Side-chain swaps in a minibinder against a PaaI family thioesterase

The target was a PaaI family thioesterase from Actinomycetes.

Target sequence: MTVAEPLTGLDFLRAMVDGRSPQAAICRTLGFALVDATAEAAVFEGMAGEHLYNPMNTVNGGFLATLLDAATASAVIARLPAGVATTTAQLNVNFVRPVSARSGLLRATGTVVHIGRTMATAEGRVEGVDGKLYAHGTATCAVFPAAA

Starting binder sequence: SDDDDDAPLDPATRAELLRRFRRQAAEGGGDLFGDFRRAMEAGKVAVQKLAVEVLVELGTPQSRAILRFMLRFAAQFASPRQTEKVMAHYRSLQ

Predicted complex (target, then binder):
Amino acid sequence: MTVAEPLTGLDFLRAMVDGRSPQAAICRTLGFALVDATAEAAVFEGMAGEHLYNPMNTVNGGFLATLLDAATASAVIARLPAGVATTTAQLNVNFVRPVSARSGLLRATGTVVHIGRTMATAEGRVEGVDGKLYAHGTATCAVFPAAA
Amino acid sequence: SDDDDDAPLDPATRAELLRRFRRQAAEGGGDLFGDFRRAMEAGKVAVQKLAVEVLVELGTPQSRAILRFMLRFAAQFASPRQTEKVMAHYRSLQ
Repeated sequence: MTVAEPLTGLDFLRAMVDGRSPQAAICRTLGFALVDATAEAAVFEGMAGEHLYNPMNTVNGGFLATLLDAATASAVIARLPAGVATTTAQLNVNFVRPVSARSGLLRATGTVVHIGRTMATAEGRVEGVDGKLYAHGTATCAVFPAAA
Repeated sequence: SDDDDDAPLDPATRAELLRRFRRQAAEGGGDLFGDFRRAMEAGKVAVQKLAVEVLVELGTPQSRAILRFMLRFAAQFASPRQTEKVMAHYRSLQ
């Protein structure tokens, strides 16, 4: 490192939360955003609505899976030093309540269960601001040095 | 041009949107956000402002959470000019 060092995972996420860096394009496409990140948790919010409907007029389970993947992966990222990357290798999702436009604002919270040298696991929940649980799940993430 | 983004709504359109937005906000806000997104993409600032007015008017903890999410979403993804006009309007309602 001769001029500048890369960001820690937490600093990277904080830049997005604070509006200093753009959030991911999928956030725009699906209507969700990273709203907080600490060493203990990553939090996304997303609006349930018609733009996410399957043909049966409920929110496609893929949106809930996307929120859980984002929250669990970001929880892992928040714990990684500069120069360390991660990618999701497995996502498990349980859908426990149907979601529609009436569900309103959803909040996905991810927390780390374990971080090792090459592997991390995290868990997440998707809850409404109405207090209801809509989905929960777990992720296994590969951990590796960012490209040399 | 950017000046066309904020053209006043005609009274009949405004009244219809206001009725729709009030209903949508009371029903969880997801469809209101859908309309807000479409207004963002079309550059229709007056429609965005109306959605903000309705959520401020409703004033519940849930409507405030939705409003914060919508304003953050606009700040991330709408043009800076649209965002500033919508934020200025929001501030004028405080």

All structures described here, and every gain, loss or tie in binding, were computational estimates rather than measurements.

The first trial made the swaps Arg37→Leu + Gln62→Val + Gln76→Leu + Phe77→Tyr in the binder. Arg37 had hydrogen-bonded to the target's His51 and the backbone of Arg28 and Thr29. Gln62 had rested on target Val129, Gln76 had bonded to the Gln23 backbone, and Phe77 had covered Cys27 and Arg28. For this variant, association was predicted to be disfavored relative to the starting design, which remained the current lead. Val62 and Tyr77 preserved the old contacts, but neither leucine side chain could form hydrogen bonds, a plausible source of the loss.

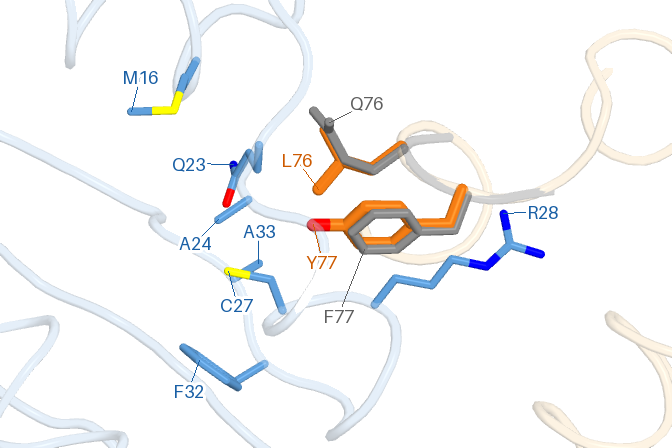
Phe77→Tyr and Gln76→Leu near target Gln23, Cys27 and Arg28, with old side chains gray, new ones orange and target residues blue. Dashes in these pictures mark polar contacts in a single prediction; the description keeps to bonds found in a majority of the models.

The second trial tested Glu27→Lys + Phe69→His + Phe77→Asp. Glu27 had grazed target Ala101 and Arg102, while Phe69, on the binder's fourth helix, had lain across target Phe32, Glu45, Gly46, Met47 and Leu105. With these swaps included, the binder was expected to underperform the current lead by far. No reliable bound arrangement emerged, perhaps because two nonpolar rings had given way to polar groups that are costly to bury.

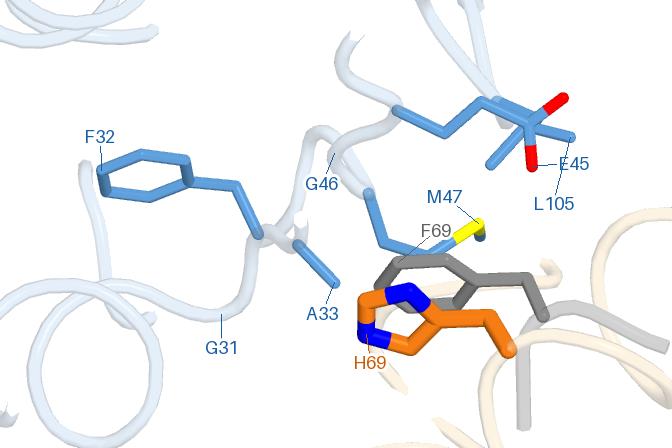
Phe69→His, overlaid on the earlier design's pose, near target Phe32, Met47 and Leu105.

The third trial combined Gly29→Asn + Phe33→Trp + Arg37→Lys + Phe69→Tyr. The binder's loop residue Gly29 had brushed target Met47 and Ala101, and its Phe33, on the second helix, had leaned on target Gly31, Met47 and His51. Introducing these swaps sharply lowered predicted affinity. The binder could not be placed with confidence. The enlarged rings may have fitted poorly, but no single swap could be blamed.

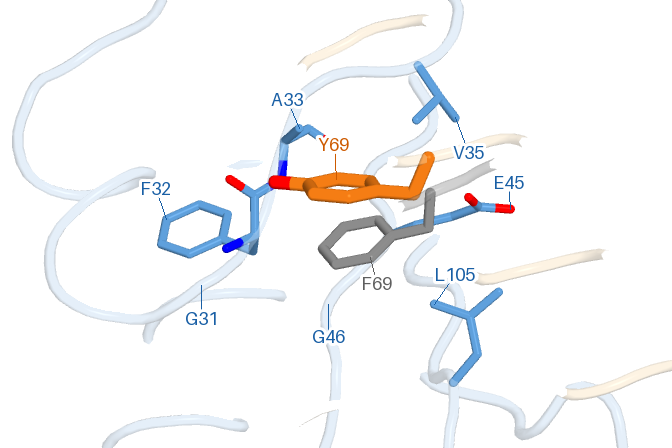
Phe69→Tyr, overlaid on the earlier design's pose, near target Gly31, Phe32 and Glu45.

The fourth trial made Glu27→Val + Gly28→Thr + Phe73→Arg. The binder's Gly28 had skirted target Met47 and the loop around Ala101, and Phe73 had sat against target Arg28 and Gly31. Following these swaps, modelled binding was greatly reduced. The bound position was again uncertain. An arginine beside target Arg28 could have been repelled, or threonine could have strained a loop suited to glycine.

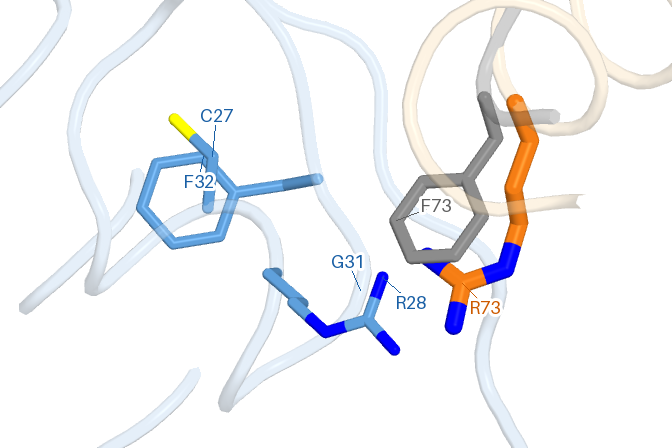
Phe73→Arg near target Cys27, Arg28, Gly31 and Phe32.

The fifth trial tried Phe33→Met + Ile66→Phe + Arg72→Val. Ile66 had shared target Met47 with Phe33, and Arg72 had lain along target Val35 while bonding to the Val17 backbone. For this variant, computed association was less favorable than for the current lead. Met33 and Phe66 both reached Met47, but the contacts from position 33 to target Gly31 and His51 vanished, and Val72 hardly reached Val35. A new salt bridge between binder Arg68 and target Glu45 apparently did not compensate.

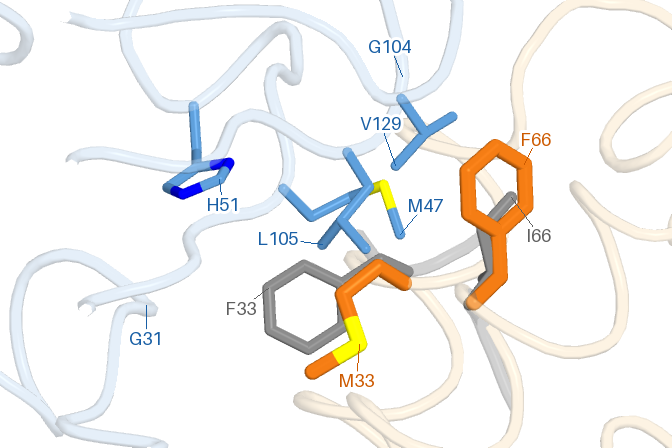
Phe33→Met and Ile66→Phe near target Gly31, Met47 and His51.

The sixth trial made Arg37→Asn + Ala65→Asp + Phe69→His + Phe77→Gln, altering three well-engaged residues and Ala65, which had just touched target Leu105. With these swaps, the binder was predicted to fall far short of the current lead. Asp65 formed a salt bridge with target Arg107, and His69 bonded to the Gly31 backbone but lost Glu45 and Gly46. Asn37 made no lasting contact, Gln77 only grazed target Arg28, and Arg72 left Val35. The new polar links seemed a poor exchange for the lost packing and backbone bonds.

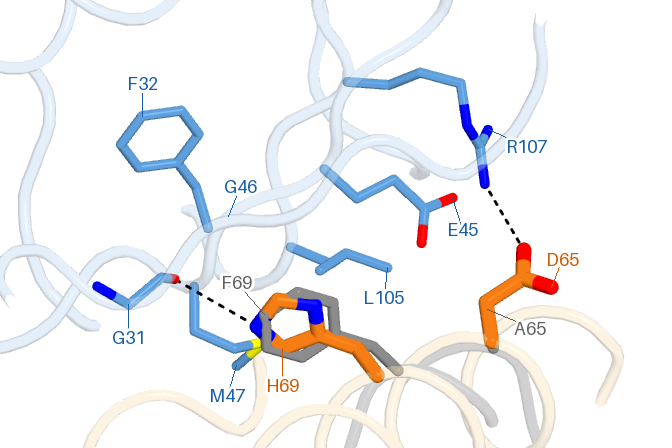
Phe69→His and Ala65→Asp near target Gly31, Phe32, Leu105 and Arg107.

The seventh trial tested Glu27→Gln + Phe69→Leu + Arg72→Phe, changing a peripheral residue, the ring on target Met47 and the arginine on Val35. Introducing them caused a large drop in expected affinity. No dependable complex was obtained. Leucine is nonpolar but lacks a flat face, so shape may have mattered at position 69, although the other swaps could also have contributed.

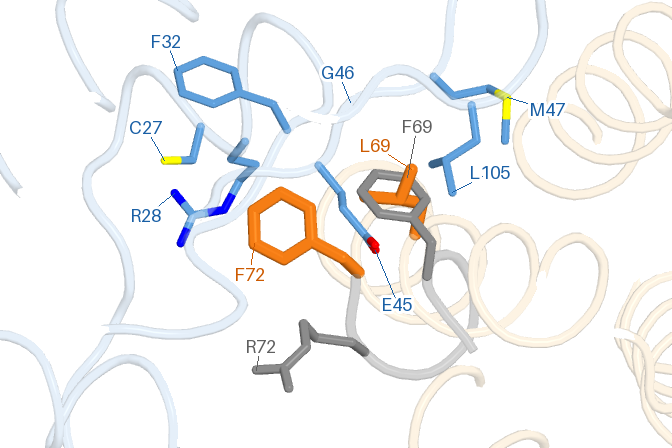
Phe69→Leu and Arg72→Phe near target Phe32, Glu45, Met47 and Leu105.

The eighth trial made Pro8→Asp + Gln48→Leu + Ala65→Arg + His89→Tyr. Of the old residues, only Ala65 had touched the target. Following these swaps, predicted binding was essentially unaltered, and the current lead was kept. Arg65 rested on target Val129 but also approached the like-charged Arg107, effects that may have cancelled. The other new residues stayed clear of the target.

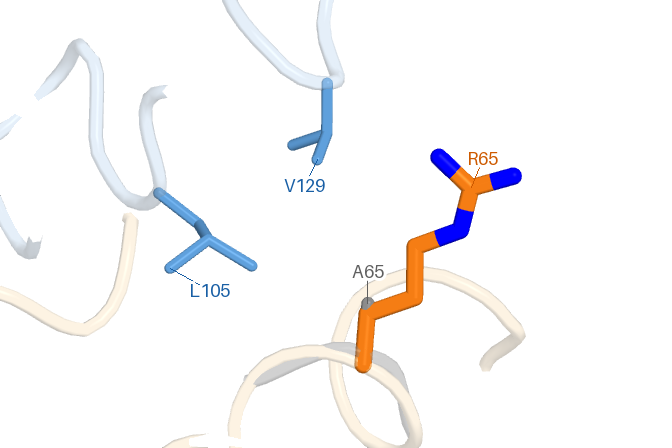
Ala65→Arg near target Leu105 and Val129.

The ninth trial changed the second helix with Asp31→Asn + Gly34→His + Arg37→Lys + Arg38→Thr. Asp31 had sat near the like-charged target Glu50, and Arg37 had bonded to the target backbone and His51, while Gly34 and Arg38 had made no stable contact. For the binder carrying these swaps, association was predicted to be favored, and it became the current lead. Asn31 hydrogen-bonded to both the side chain and backbone of Glu50. His34 settled against target His51, which Phe33 released, and Lys37 kept the bond to the Arg28 backbone. Relieved repulsion and the new ring contact were both plausible causes.

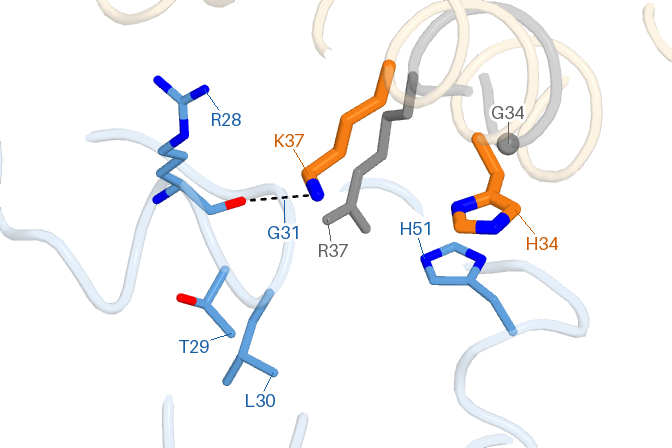
Arg37→Lys and Gly34→His near target Arg28, Thr29 and His51.

The tenth trial added Ala65→Ser + Ile66→Phe + Phe73→Met to the new lead, at residues that had touched target Leu105, Met47, and Arg28 with Gly31, respectively. With these included, the binder was expected to underperform the current lead. Ser65 made only light contact, Phe66 extended to target Gly104 and Leu105, and Met73 kept Gly31 but lost Arg28. A flexible methionine may have covered this surface less well than a ring.

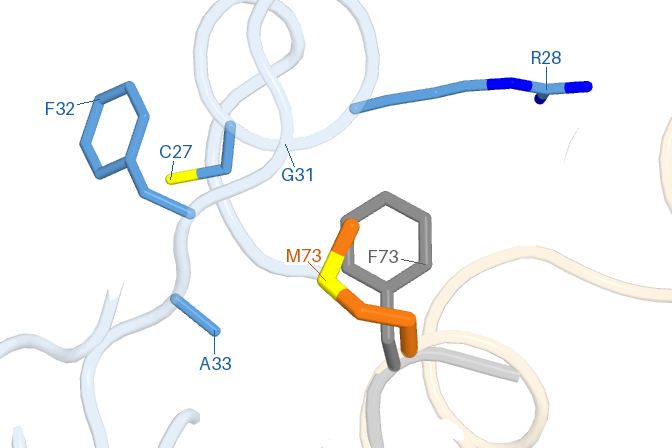
Phe73→Met near target Arg28, Gly31 and Phe32.

The eleventh trial made Asp2→Ser + Asp5→Asn + Thr13→Ser near the binder's N-terminus, where none had engaged the target. Introducing them kept predicted affinity about level, and they were not retained. The new residues also made no lasting contact, which probably explained the tie.

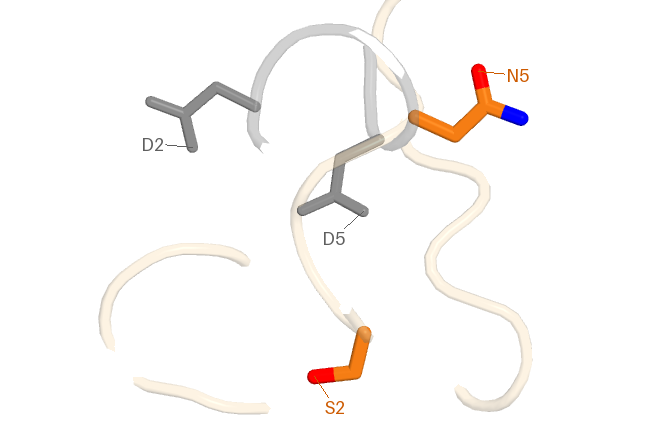
Asp2→Ser and Asp5→Asn, with the old binder overlaid on the new pose and no target residue close enough to draw.

The twelfth trial combined Ala65→Glu + Ile66→Phe + Phe69→Trp + Phe77→Leu along the fourth helix, spanning contacts from target Leu105 and Met47 to Cys27. Following these swaps, computed binding was much reduced. Glu65 paired with target Arg107 but lay near Glu45. Trp69 lost target Phe32, Leu77 lost Cys27, and the unchanged Phe73 slipped off Arg28. The altered bulk may have shifted how the helix sat.

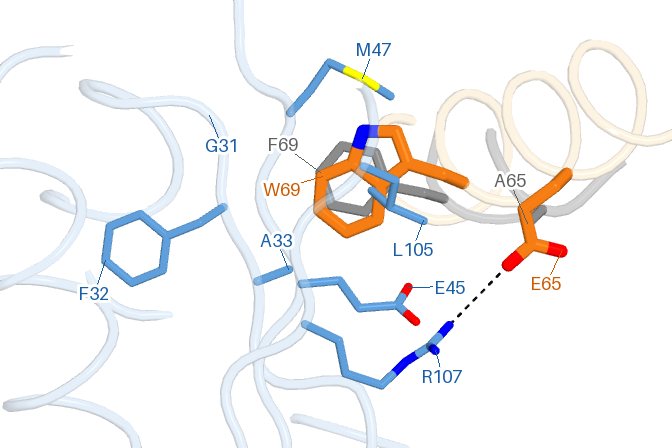
Phe69→Trp and Ala65→Glu near target Phe32, Glu45, Met47 and Arg107.

The thirteenth trial tested Asp2→Ser + Ala12→Leu + Lys44→Asp, all at positions without stable target contacts. For this variant, modelled association was on par with the current lead, which stood. The replacements gained no contacts, so even a charge reversal seemed tolerable outside the interface.

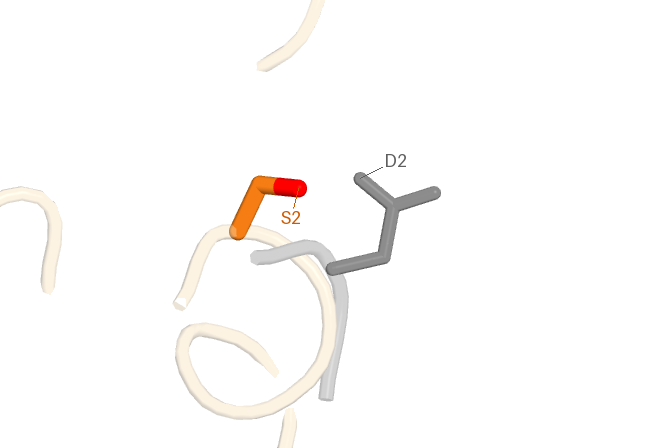
Asp2→Ser, with no target residue close enough to draw.

The fourteenth trial made Asn31→Asp + Gln48→Met + Gln76→Asn. Asn31 had bonded to target Glu50, Gln48 had been free of the target, and Gln76 in this lead had touched Gln23 and bonded to the Met16 backbone. With these swaps, the binder was predicted to track the current lead closely, and they were set aside. Asp31 kept the backbone bond to Glu50 despite their like charges, and Asn76 kept only the Gln23 contact. This suggested that charge removal at position 31 had not alone produced the ninth trial's gain, and that the Met16 bond was dispensable.

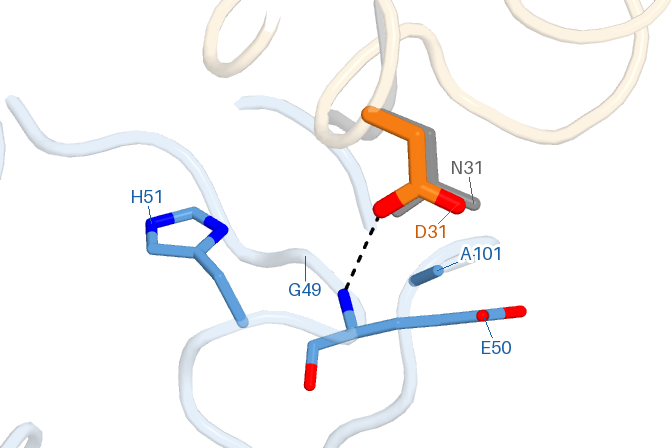
Asn31→Asp near target Gly49, Glu50 and His51.

The fifteenth trial tried Phe69→Ile + Phe73→Ile + Gln76→His, on successive helical turns that had covered the target from Met47 through Gly31 to Gln23. Introducing them steeply lowered predicted affinity. Ile69 held only target Glu45 and Met47, Ile73 made glancing contacts, and His76 rested on Pro22 and Gln23. Branched side chains apparently could not cover the surface as the rings had.

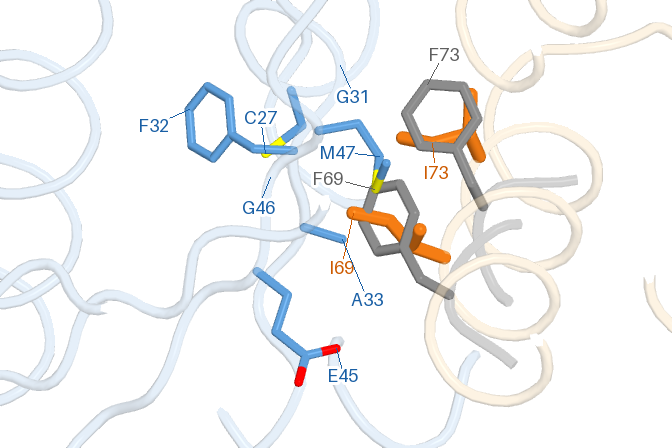
Phe69→Ile and Phe73→Ile near target Gly31, Phe32, Glu45 and Met47.

The sixteenth trial made Phe33→Arg + Lys37→Ala + Glu41→Asp + Phe69→Tyr. Both rings had touched target Met47, Lys37 had bonded to the Arg28 backbone, and Glu41 had grazed Arg28. Following these swaps, expected binding was far weaker. Arg33 bonded to target His51, Asp41 paired with Arg28, and Tyr69 bonded to the backbone of Gly31 and Phe32. However, Tyr69 lost Gly46 and Leu105, Arg33 lost Gly31, and Ala37 lost contact altogether. Again, new polar links seemed unable to offset such losses.

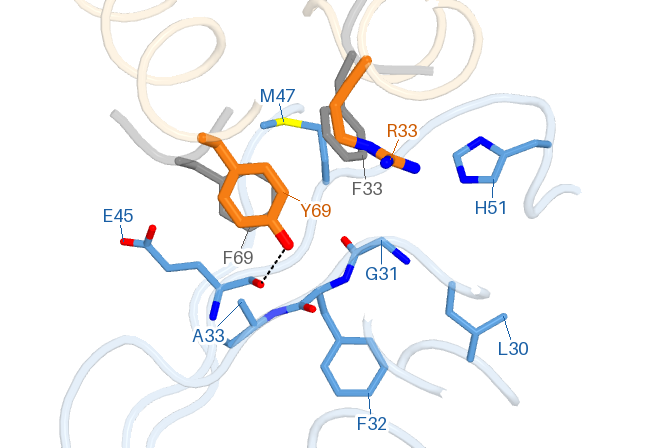
Phe69→Tyr and Phe33→Arg near target Gly31, Phe32, Met47 and His51.

The seventeenth trial tested Asp2→Ser + Gln48→Met + Gln76→Ala. Only Gln76 had engaged the target, at Met16 and Gln23. For the binder carrying these swaps, computed association was favored, and it became the current lead. Ala76 still touched Gln23. Elsewhere, binder Gly30 gained a backbone-to-backbone hydrogen bond with target Ala101, Lys37 reached target Gly31, and Phe73 reached Phe32. Since the other two swaps had appeared in neutral trials, alanine was the likeliest cause, perhaps by allowing a closer fit, but it was never tested alone.

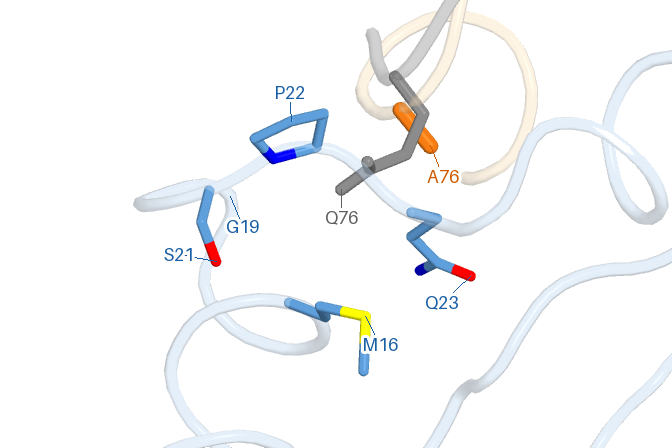
Gln76→Ala near target Met16, Pro22 and Gln23.

This design was the best overall, predicted to bind far better than the start and with a confidently modelled interface. It carried Asp2→Ser + Asp31→Asn + Gly34→His + Arg37→Lys + Arg38→Thr + Gln48→Met + Gln76→Ala.

Final binder sequence: SSDDDDAPLDPATRAELLRRFRRQAAEGGGNLFHDFKTAMEAGKVAVMKLAVEVLVELGTPQSRAILRFMLRFAAAFASPRQTEKVMAHYRSLQ

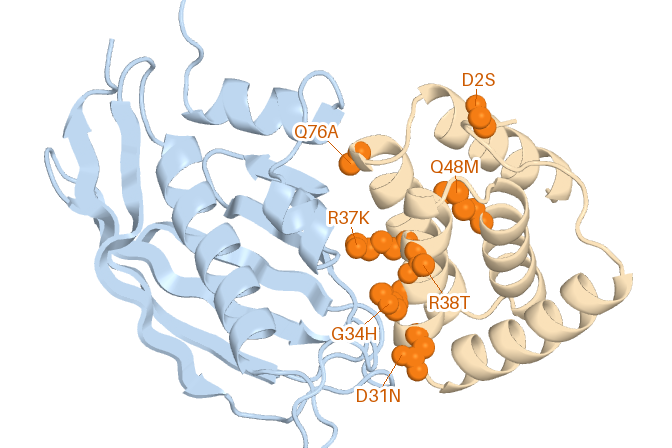
The whole final complex, with the target pale blue, the binder pale orange and side chains that differ from the start as orange spheres.

For this target, the predictions favored a row of phenylalanines on the binder's fourth helix: Phe69 over target Phe32, Glu45, Gly46, Met47 and Leu105, Phe73 over Arg28, Gly31 and Phe32, and Phe77 over Gln23, Cys27 and Arg28. Every variant that replaced Phe69 fared far worse, although always alongside other swaps. Around this row, they favored Ile66 against target Met47, the long Arg72 along Val35, and a small residue at position 76 beside Gln23.

On the second helix, they favored Phe33 against target Gly31 and Met47, His34 against His51, and a long hydrogen-bond donor at position 37, lysine or arginine, reaching the backbone of Arg28 and Thr29. Binder Gly30 bonded to the target's Ala101 backbone, and position 31 accepted asparagine or aspartate beside Glu50. The predictions argued against resizing the phenylalanines or making them polar, shortening position 37, enlarging position 66, or trading packing for salt bridges. Swaps confined to positions away from the interface made little predicted difference.